# Antibody substitutions at the HesB interface

The target is the Fe-S cluster assembly protein HesB: MLTLTENASTIVKTLVDQTEVGDDAGLRFSQEDPSAGALTVTTAEQPVPGDAVVESDGAKVFLDETAAVALGDQVLDANVDQSGAVQFSIIPSAAPTA

The starting antibody Fv, with heavy (HC) and light (LC) chains each numbered sequentially: VH: QVQLQQSGAELVKPGASVKLSCKASGYTGPVLLLYWVKQRPGQGLEWIGEINTRTDKTNFNEKFKSKATLTVDKSSSTAYMQLSSLTSEDSAVYYCTRGIFLLYWGQGTLVTVSA VL: DIQMTQSPASLSVSVGETVTITCRASENIRRMVAWYQQKQGKSPQLLVYAASSLMDGVPSRFSGSGSGTQYSLKINSLQSEDFGSYYCQHLLSRPFTFGGGTKLEIK

Structure prediction before any mutation:
């Protein structure tokens, strides 16, 4: 199951609060084109039926079937770049926190 | 390049109203909220409230709920804050802000309330 | 409403010193906190978001830390351009209140 860093949880909560209405809203990952290797990231008012739901410290993340497989047990991180855009990244699981 | 351009300084009499503007340009991100912040001379920052620029829904700090009215003209991408029943305590610089973690700030509008 | 108690209110220091500014929230704010710098006559600028992440272009001598109700902004090896006012703000729930500010002055 996907896990989020503290930073990712905080940023997802903030982003969703500033873009969607309602307590069920979250960030949705999907992969429409597996050959492209990229995931699509959107805000959503609720999960789509069949989505995997990950909850981390109040942040909600929804994964379609393909994204859930692609992300597996990896760790999601996030940051805000100079343009104000939220960037998501995958942290190698080989460096567990002490 | 995101820019929040605010209207010019205002000199107004007690009891009057003033309408401040904030024109947004260059913003293409998903964050829909635009915020307003007050700073009295030599003092700190106070969060006034917010408006959702798609739905027009507002939230206010209770302190300002009867003082400020927030609106948006979507065709011009301009947000407005009207301050009513002005007193000397309303003399301040007013900022509009936008973006995640209030990343973008306008230059501020000075309002001076003087008899 | 969540209160943000910021300290110190003012600080007189020399270039090269290390400064720590603290904010205490009246309840757990789950690292939903930002730090801003405001130079005289200018708009505030975001320095730190999500408690500890620096905006691009912010010198590495700045750092944010904390969790729960206790948060800090640290400036190592203070430079002349660092003088001004600093504010914390929580973003957990409305109203999104600011700390009272810290004015950093040259001694």
């Amino acid at each position: 199951m996907l896990t989020l860093t503290e930073n990712a949880s905080t940023i997802v909560k903030t982003l969703v609060d500033q873009t969607e209405v309602g307590d069920d809203a979250g960030l949705r990952f999907s992969q429409e084109d597996p050959s492209a290797g990229a995931l699509t990231v959107t805000t959503a008012e609720q999960p789509v039926p069949g989505d995997a739901v990950v909850e981390s410290d109040g942040a909600k993340v929804f994964l379609d079937e393909t994204a859930a497989v692609a992300l597996g047990d990896q760790v999601l991180d996030a940051n805000v770049d100079q343009s104000g855009a939220v960037q998501f990244s995958i942290i190698p699981s080989a460096a567990p926190t002490a | 390049q995101v820019q929040l351009q605010q209207s010019g300084a205002e000199l107004v009499k007690p009891g009057a109203s003033v309408k401040l503007s904030c024109k947004a340009s260059g913003y293409t991100g998903p964050v829909l909220l635009l915020y307003w912040v007050k700073q009295r001379p030599g003092q700190g920052l106070e969060w006034i409230g917010e408006i959702n620029t798609r739905t027009d829904k507002t939230n206010f700090n209770e302190k300002f709920k009867s003082k400020a009215t927030l609106t948006v003209d979507k065709s011009s991408s301009t947000a407005y804050m009207q301050l009513s029943s002005l007193t000397s305590e309303d003399s301040a610089v007013y900022y509009c802000t936008r973006g995640i973690f209030l990343l973008y700030w306008g230059q501020g509008t000075l309002v001076t309330v003087s008899a | 409403d969540i209160q943000m108690t910021q300290s110190p209110a003012s600080l007189s220091v020399s270039v090269g010193e290390t400064v720590t500014i603290t904010c205490r929230a009246s309840e757990n704010i789950r690292r939903m906190v930002a730090w801003y710098q405001q130079k005289q006559g200018k708009s505030p600028q975001l320095l730190v978001y999500a408690a500890s992440s620096l905006m691009d272009g912010v010198p590495s001598r700045f750092s944010g830390s904390g969790s729960g109700t206790q948060y800090s902004l640290k400036i190592n090896s203070l430079q002349s351009e660092d003088f001004g006012s600093y504010y914390c703000q929580h973003l957990l729930s409305r109203p999104f209140t600011f700390g009272g500010g810290t004015k950093l002055e040259i001694k």

All structures and effects on binding here are computed predictions, not measurements.

## The edges of the interface

What do HC P30->L and LC S53->Q do to predicted affinity? Nothing meaningful. HC L30 packs against target L15, which proline only grazes, and LC Q53 adds packing to serine's hydrogen bond with target N7. The extra contact brings no clear gain, so the starting design remains the parent sequence.

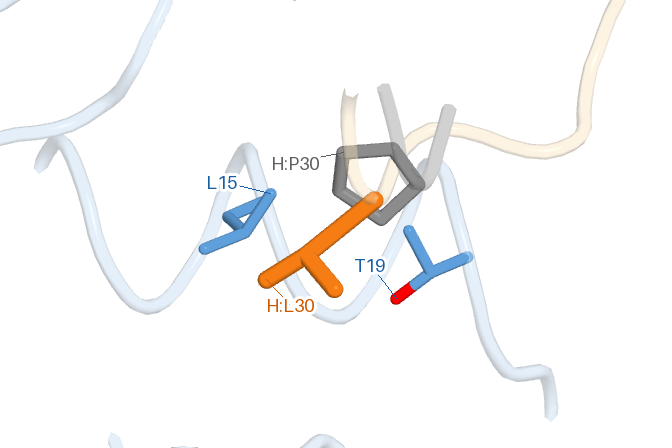
HC P30->L beside target L15 and T19, with the old side chain gray, the new one orange and target residues blue. Throughout, dashed lines are the polar contacts of just the one model drawn; a bond that most other predictions lack is treated as absent in the text.

What is the verdict on LC Y49->H? Detrimental, by prediction. This framework tyrosine lies against target I11, N79 and V80 and hydrogen-bonds to the V80 backbone. Histidine retains only the V80 packing, probably because its smaller ring cannot span the patch. Tyrosine stays.

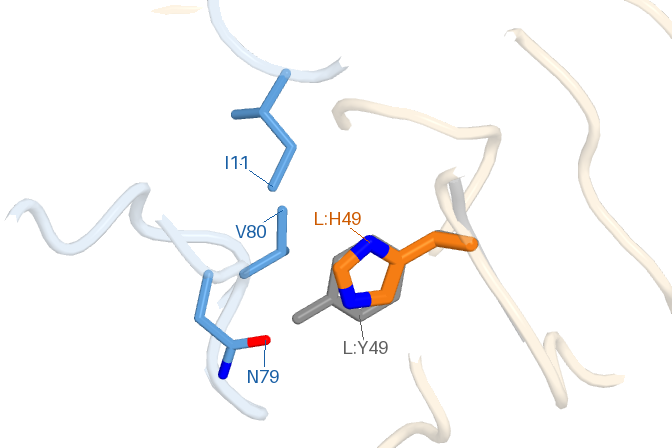
LC Y49->H with target I11, N79 and V80.

## CDR-H3 and the surrounding loops

Is the variant with HC F101->N and LC R94->F predicted to be better, worse or tied? Far worse. It gives up an aromatic ring against target T14 and a salt bridge to target D17. No reliable bound structure emerges, and either loss could be responsible.

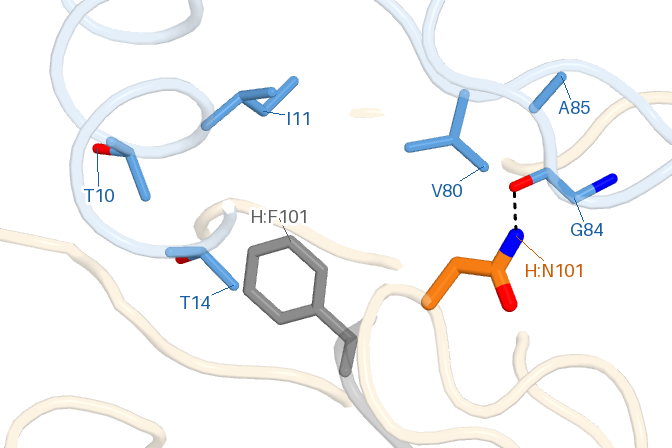
HC F101->N with target I11, T14 and nearby residues.

Could HC I100->L with LC M32->F give a tighter hold? No, the modelled hold is looser. HC L100 keeps isoleucine's contacts with target T14 and L15 but misses V80. LC F32 lies against target T10 and K13, where methionine meets K13 and T14. The salt bridge from LC R94 to target D17 also disappears. Losing V80 may matter, though this step cannot separate the substitutions.

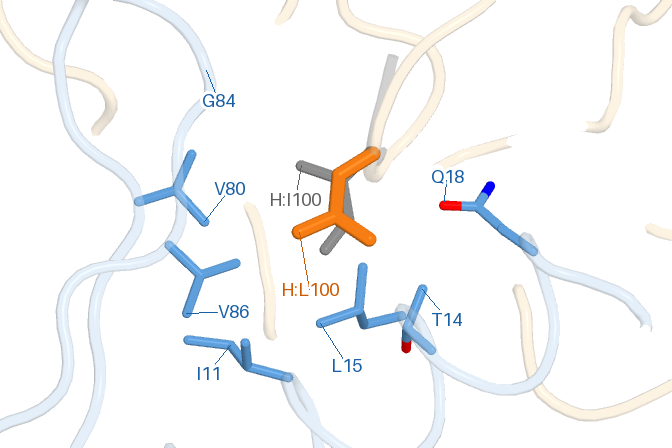
HC I100->L with target T14, L15, V80 and their neighbors.

Does the binder bind worse than the parent sequence after HC L33->Y and HC F101->M? Yes, it is predicted to. HC 33 still packs against target Q18, and HC 101 against target T14, so the contacts leave the decline unexplained.

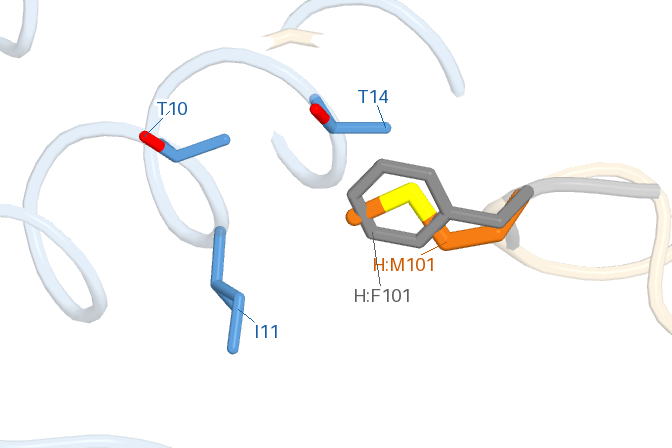
HC F101->M with target T10, I11 and T14.

Which way does predicted binding move with LC R30->T and LC Y49->R? Steeply downward, with no dependable model of the complex. LC R30 only brushes the target, whereas LC Y49 covers target I11 and V80. A charge on that nonpolar patch is the likelier culprit, consistent with the histidine result, but neither substitution is isolated.

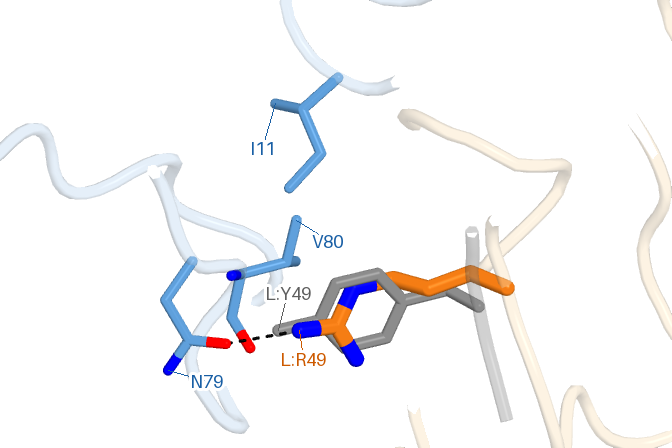
LC Y49->R with target I11, N79 and V80.

How does HC P30->Y affect computed affinity? It lowers it. Tyrosine packs against target L15, as leucine does in the first step, and again this brings no benefit. The contacts do not show why, although proline's rigidity may help shape CDR-H1.

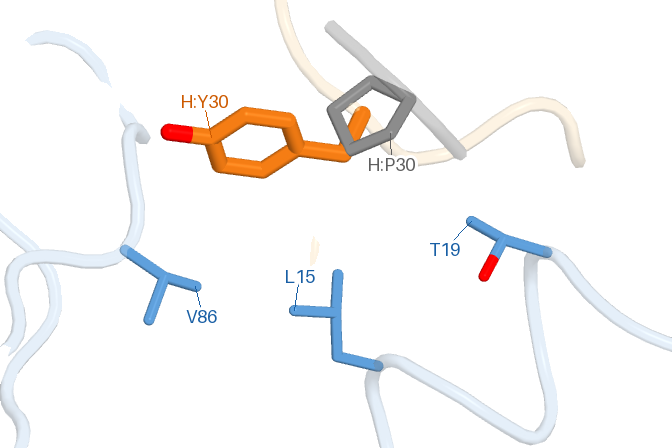
HC P30->Y with target L15, T19 and V86.

What is the call on HC L102->Y with LC S53->R? The pair is predicted to be detrimental. HC Y102 skims target Q18, where leucine has no steady contact. LC R53 trades the hydrogen bond to target N7 for packing, and bonds to target N79 and the A78 backbone. Meanwhile LC R94 swaps its salt bridge with target D17 for a backbone hydrogen bond, which may offset those additions.

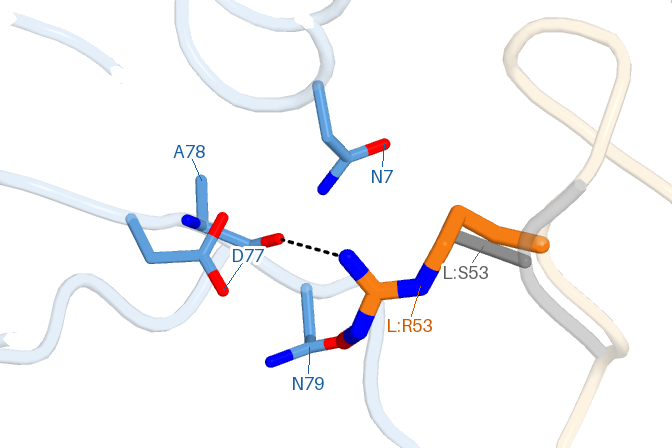
LC S53->R with target N7, D77, A78 and N79.

Better, worse or tie for HC I100->T with LC R94->L? Far worse in the prediction, with no trustworthy binding geometry. A smaller, polar side chain replaces the isoleucine against target T14, L15 and V80, and leucine cannot pair with the charge of target D17. Either could contribute.

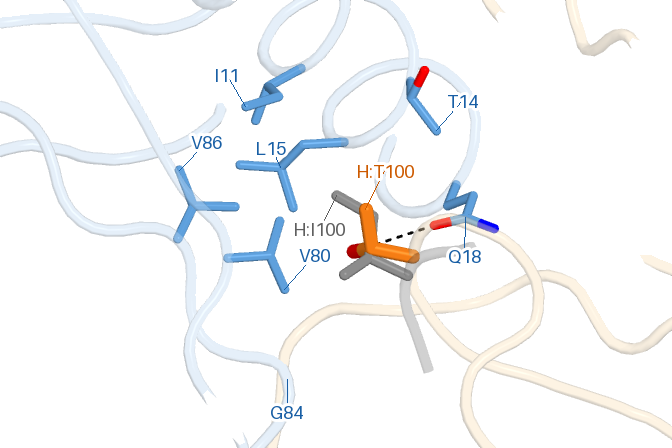
HC I100->T with target T14, L15, V80 and their neighbors.

Could HC I100->F alone tighten the hold? No, the predicted hold is far looser, and the complex cannot be modelled reliably. Phenylalanine is hydrophobic too, but its broad ring probably does not fit between target L15 and V80. The parent sequence is still the starting design.

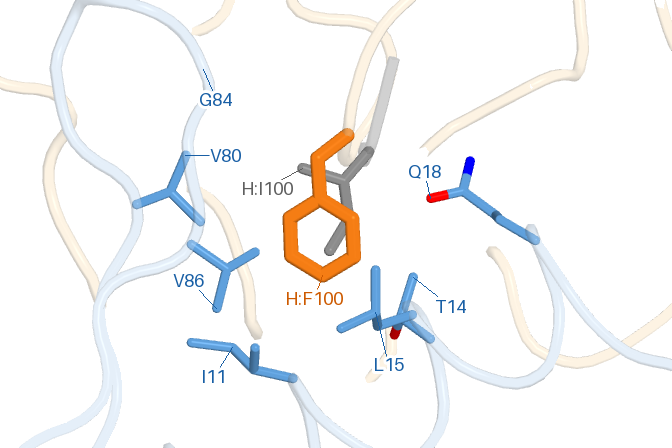
HC I100->F with target L15, V80 and surrounding residues.

## CDR-H1 and the end of the helix

Is predicted binding worse after HC L33->N? No, it is better. Asparagine keeps leucine's packing on target Q18, and the two backbones now form a hydrogen bond. HC N52 also bonds to the target T19 backbone, although a few contacts elsewhere lapse. A compact polar residue may let the loop settle against the helix end, where backbone groups are exposed. This variant becomes the parent sequence.

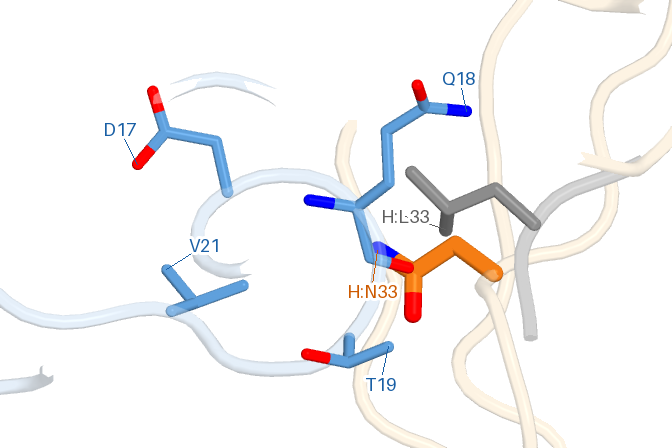
HC L33->N with target D17, Q18, T19 and V21.

In which direction do HC V31->I and HC L32->R shift predicted binding? Upward. HC I31 packs against target L15 and Q18, where valine only skims T19. HC R32 keeps leucine's contact with target T19, makes a backbone hydrogen bond with Q18 in place of packing, and adds a salt bridge to E20. HC P30 and HC N33 gain bonds to the target backbone too. Both packing and charge pairing plausibly help, and both substitutions carry forward.

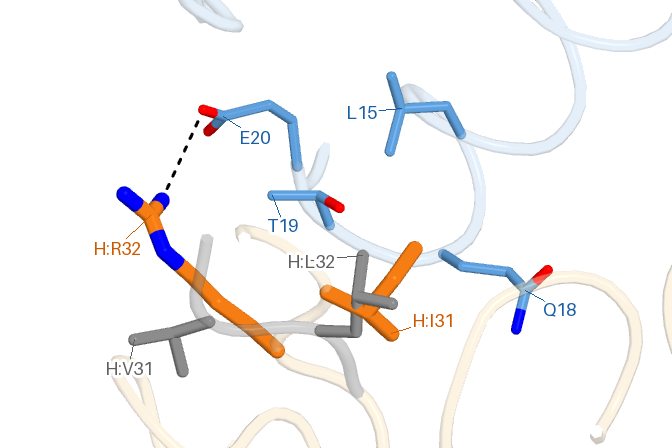
HC V31->I and HC L32->R with target L15, Q18, T19 and E20.

What do HC R32->W and HC Y35->F do to expected affinity? They lower it. Tryptophan packs against target L15, Q18 and T19 but loses the E20 salt bridge and the Q18 backbone bond. Phenylalanine lacks the hydroxyl that bonds to target Q18, and HC I31 loses its packing. Nonpolar bulk seems a poor exchange for these polar links, so the pair is dropped.

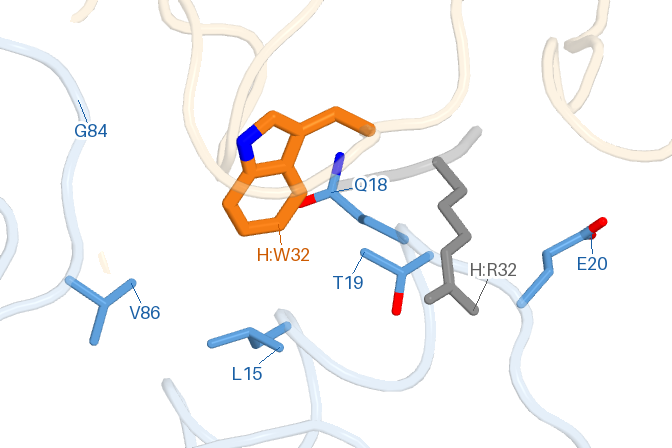
HC R32->W with target L15, Q18, T19, E20 and nearby residues.

## Along the helix face

What is the verdict on LC M32->F with LC S53->M? Beneficial, as modelled. LC F32 again shifts contact from target T14 to T10 while keeping K13, whose long side chain offers a surface for the ring. LC M53 replaces the hydrogen bond to target N7 with packing. Both join the parent sequence, with neither individually credited. The result hints that HC I100->L caused the earlier decline when paired with LC M32->F, though the background differs.

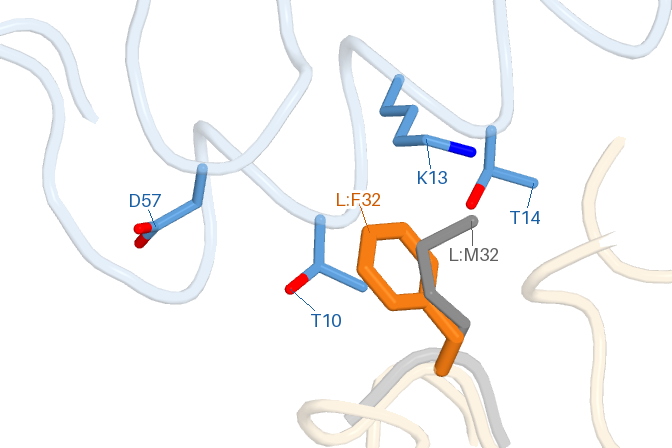
LC M32->F with target T10, K13, T14 and D57.

Do HC I31->L and HC N52->Y rank as better, worse or a tie? Worse, by prediction. HC Y52 moves asparagine's backbone hydrogen bond from target T19 to D17 and packs against D17, Q18, T19 and V21. However, HC L31 loses target L15 and Q18, while HC P30 and HC R32 lose backbone bonds. The pair appears to unseat CDR-H1 and is not kept.

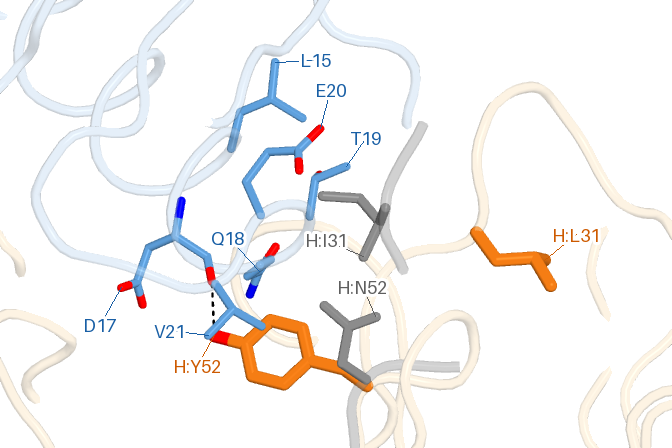
HC I31->L and HC N52->Y with target L15 and D17 through V21.

Could HC I100->V strengthen the hold? No, the computed hold is far weaker. One carbon shorter, valine touches target T14 instead of bridging L15 and V80. The salt bridge from HC R32 to target E20 and hydrogen bonds from HC N52 and HC F101 also vanish. Together with the other variants here, this suggests the site needs isoleucine's particular length and branching.

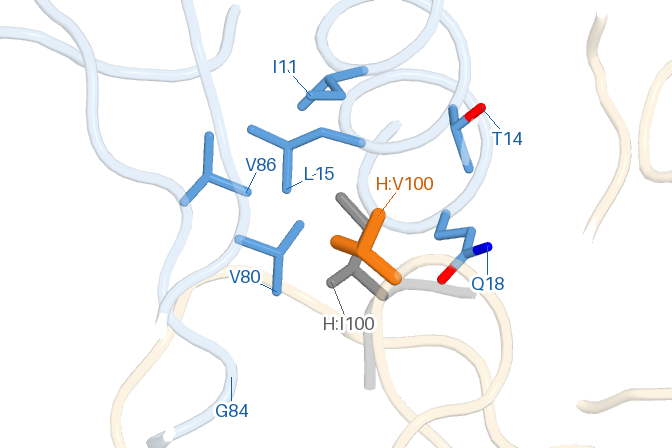
HC I100->V with target T14, L15, V80 and their neighbors.

## The whole interface

The best design carries HC V31->I, HC L32->R, HC L33->N, LC M32->F and LC S53->M. It is predicted to bind far better than the start, with a confidently modelled interface.

Its sequence is: VH: QVQLQQSGAELVKPGASVKLSCKASGYTGPIRNLYWVKQRPGQGLEWIGEINTRTDKTNFNEKFKSKATLTVDKSSSTAYMQLSSLTSEDSAVYYCTRGIFLLYWGQGTLVTVSA VL: DIQMTQSPASLSVSVGETVTITCRASENIRRFVAWYQQKQGKSPQLLVYAASMLMDGVPSRFSGSGSGTQYSLKINSLQSEDFGSYYCQHLLSRPFTFGGGTKLEIK

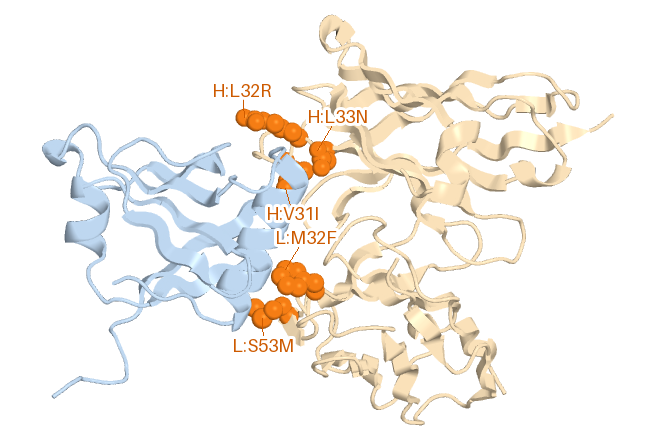
The final complex, with the target pale blue, the binder pale orange and side chains that differ from the start as orange spheres.

The predictions favor a closely fitted nonpolar center: isoleucine at HC 100 between target L15 and V80, and tyrosine at LC 49 over target I11 and V80. Phenylalanine at HC 101 and arginine at LC 94, facing target T14 and D17, look worth keeping, though neither is tested alone.

At the helix end, they favor asparagine at HC 33 and tyrosine at HC 35 hydrogen-bonding to target Q18, isoleucine at HC 31 against target L15, and arginine at HC 32 opposite target E20. On the light chain, they favor phenylalanine at LC 32 together with methionine at LC 53, covering target T10, K13 and N7.

They argue against reshaping HC 100, replacing LC Y49, putting tyrosine at HC 30, or adding bulk at the expense of the polar network around target Q18.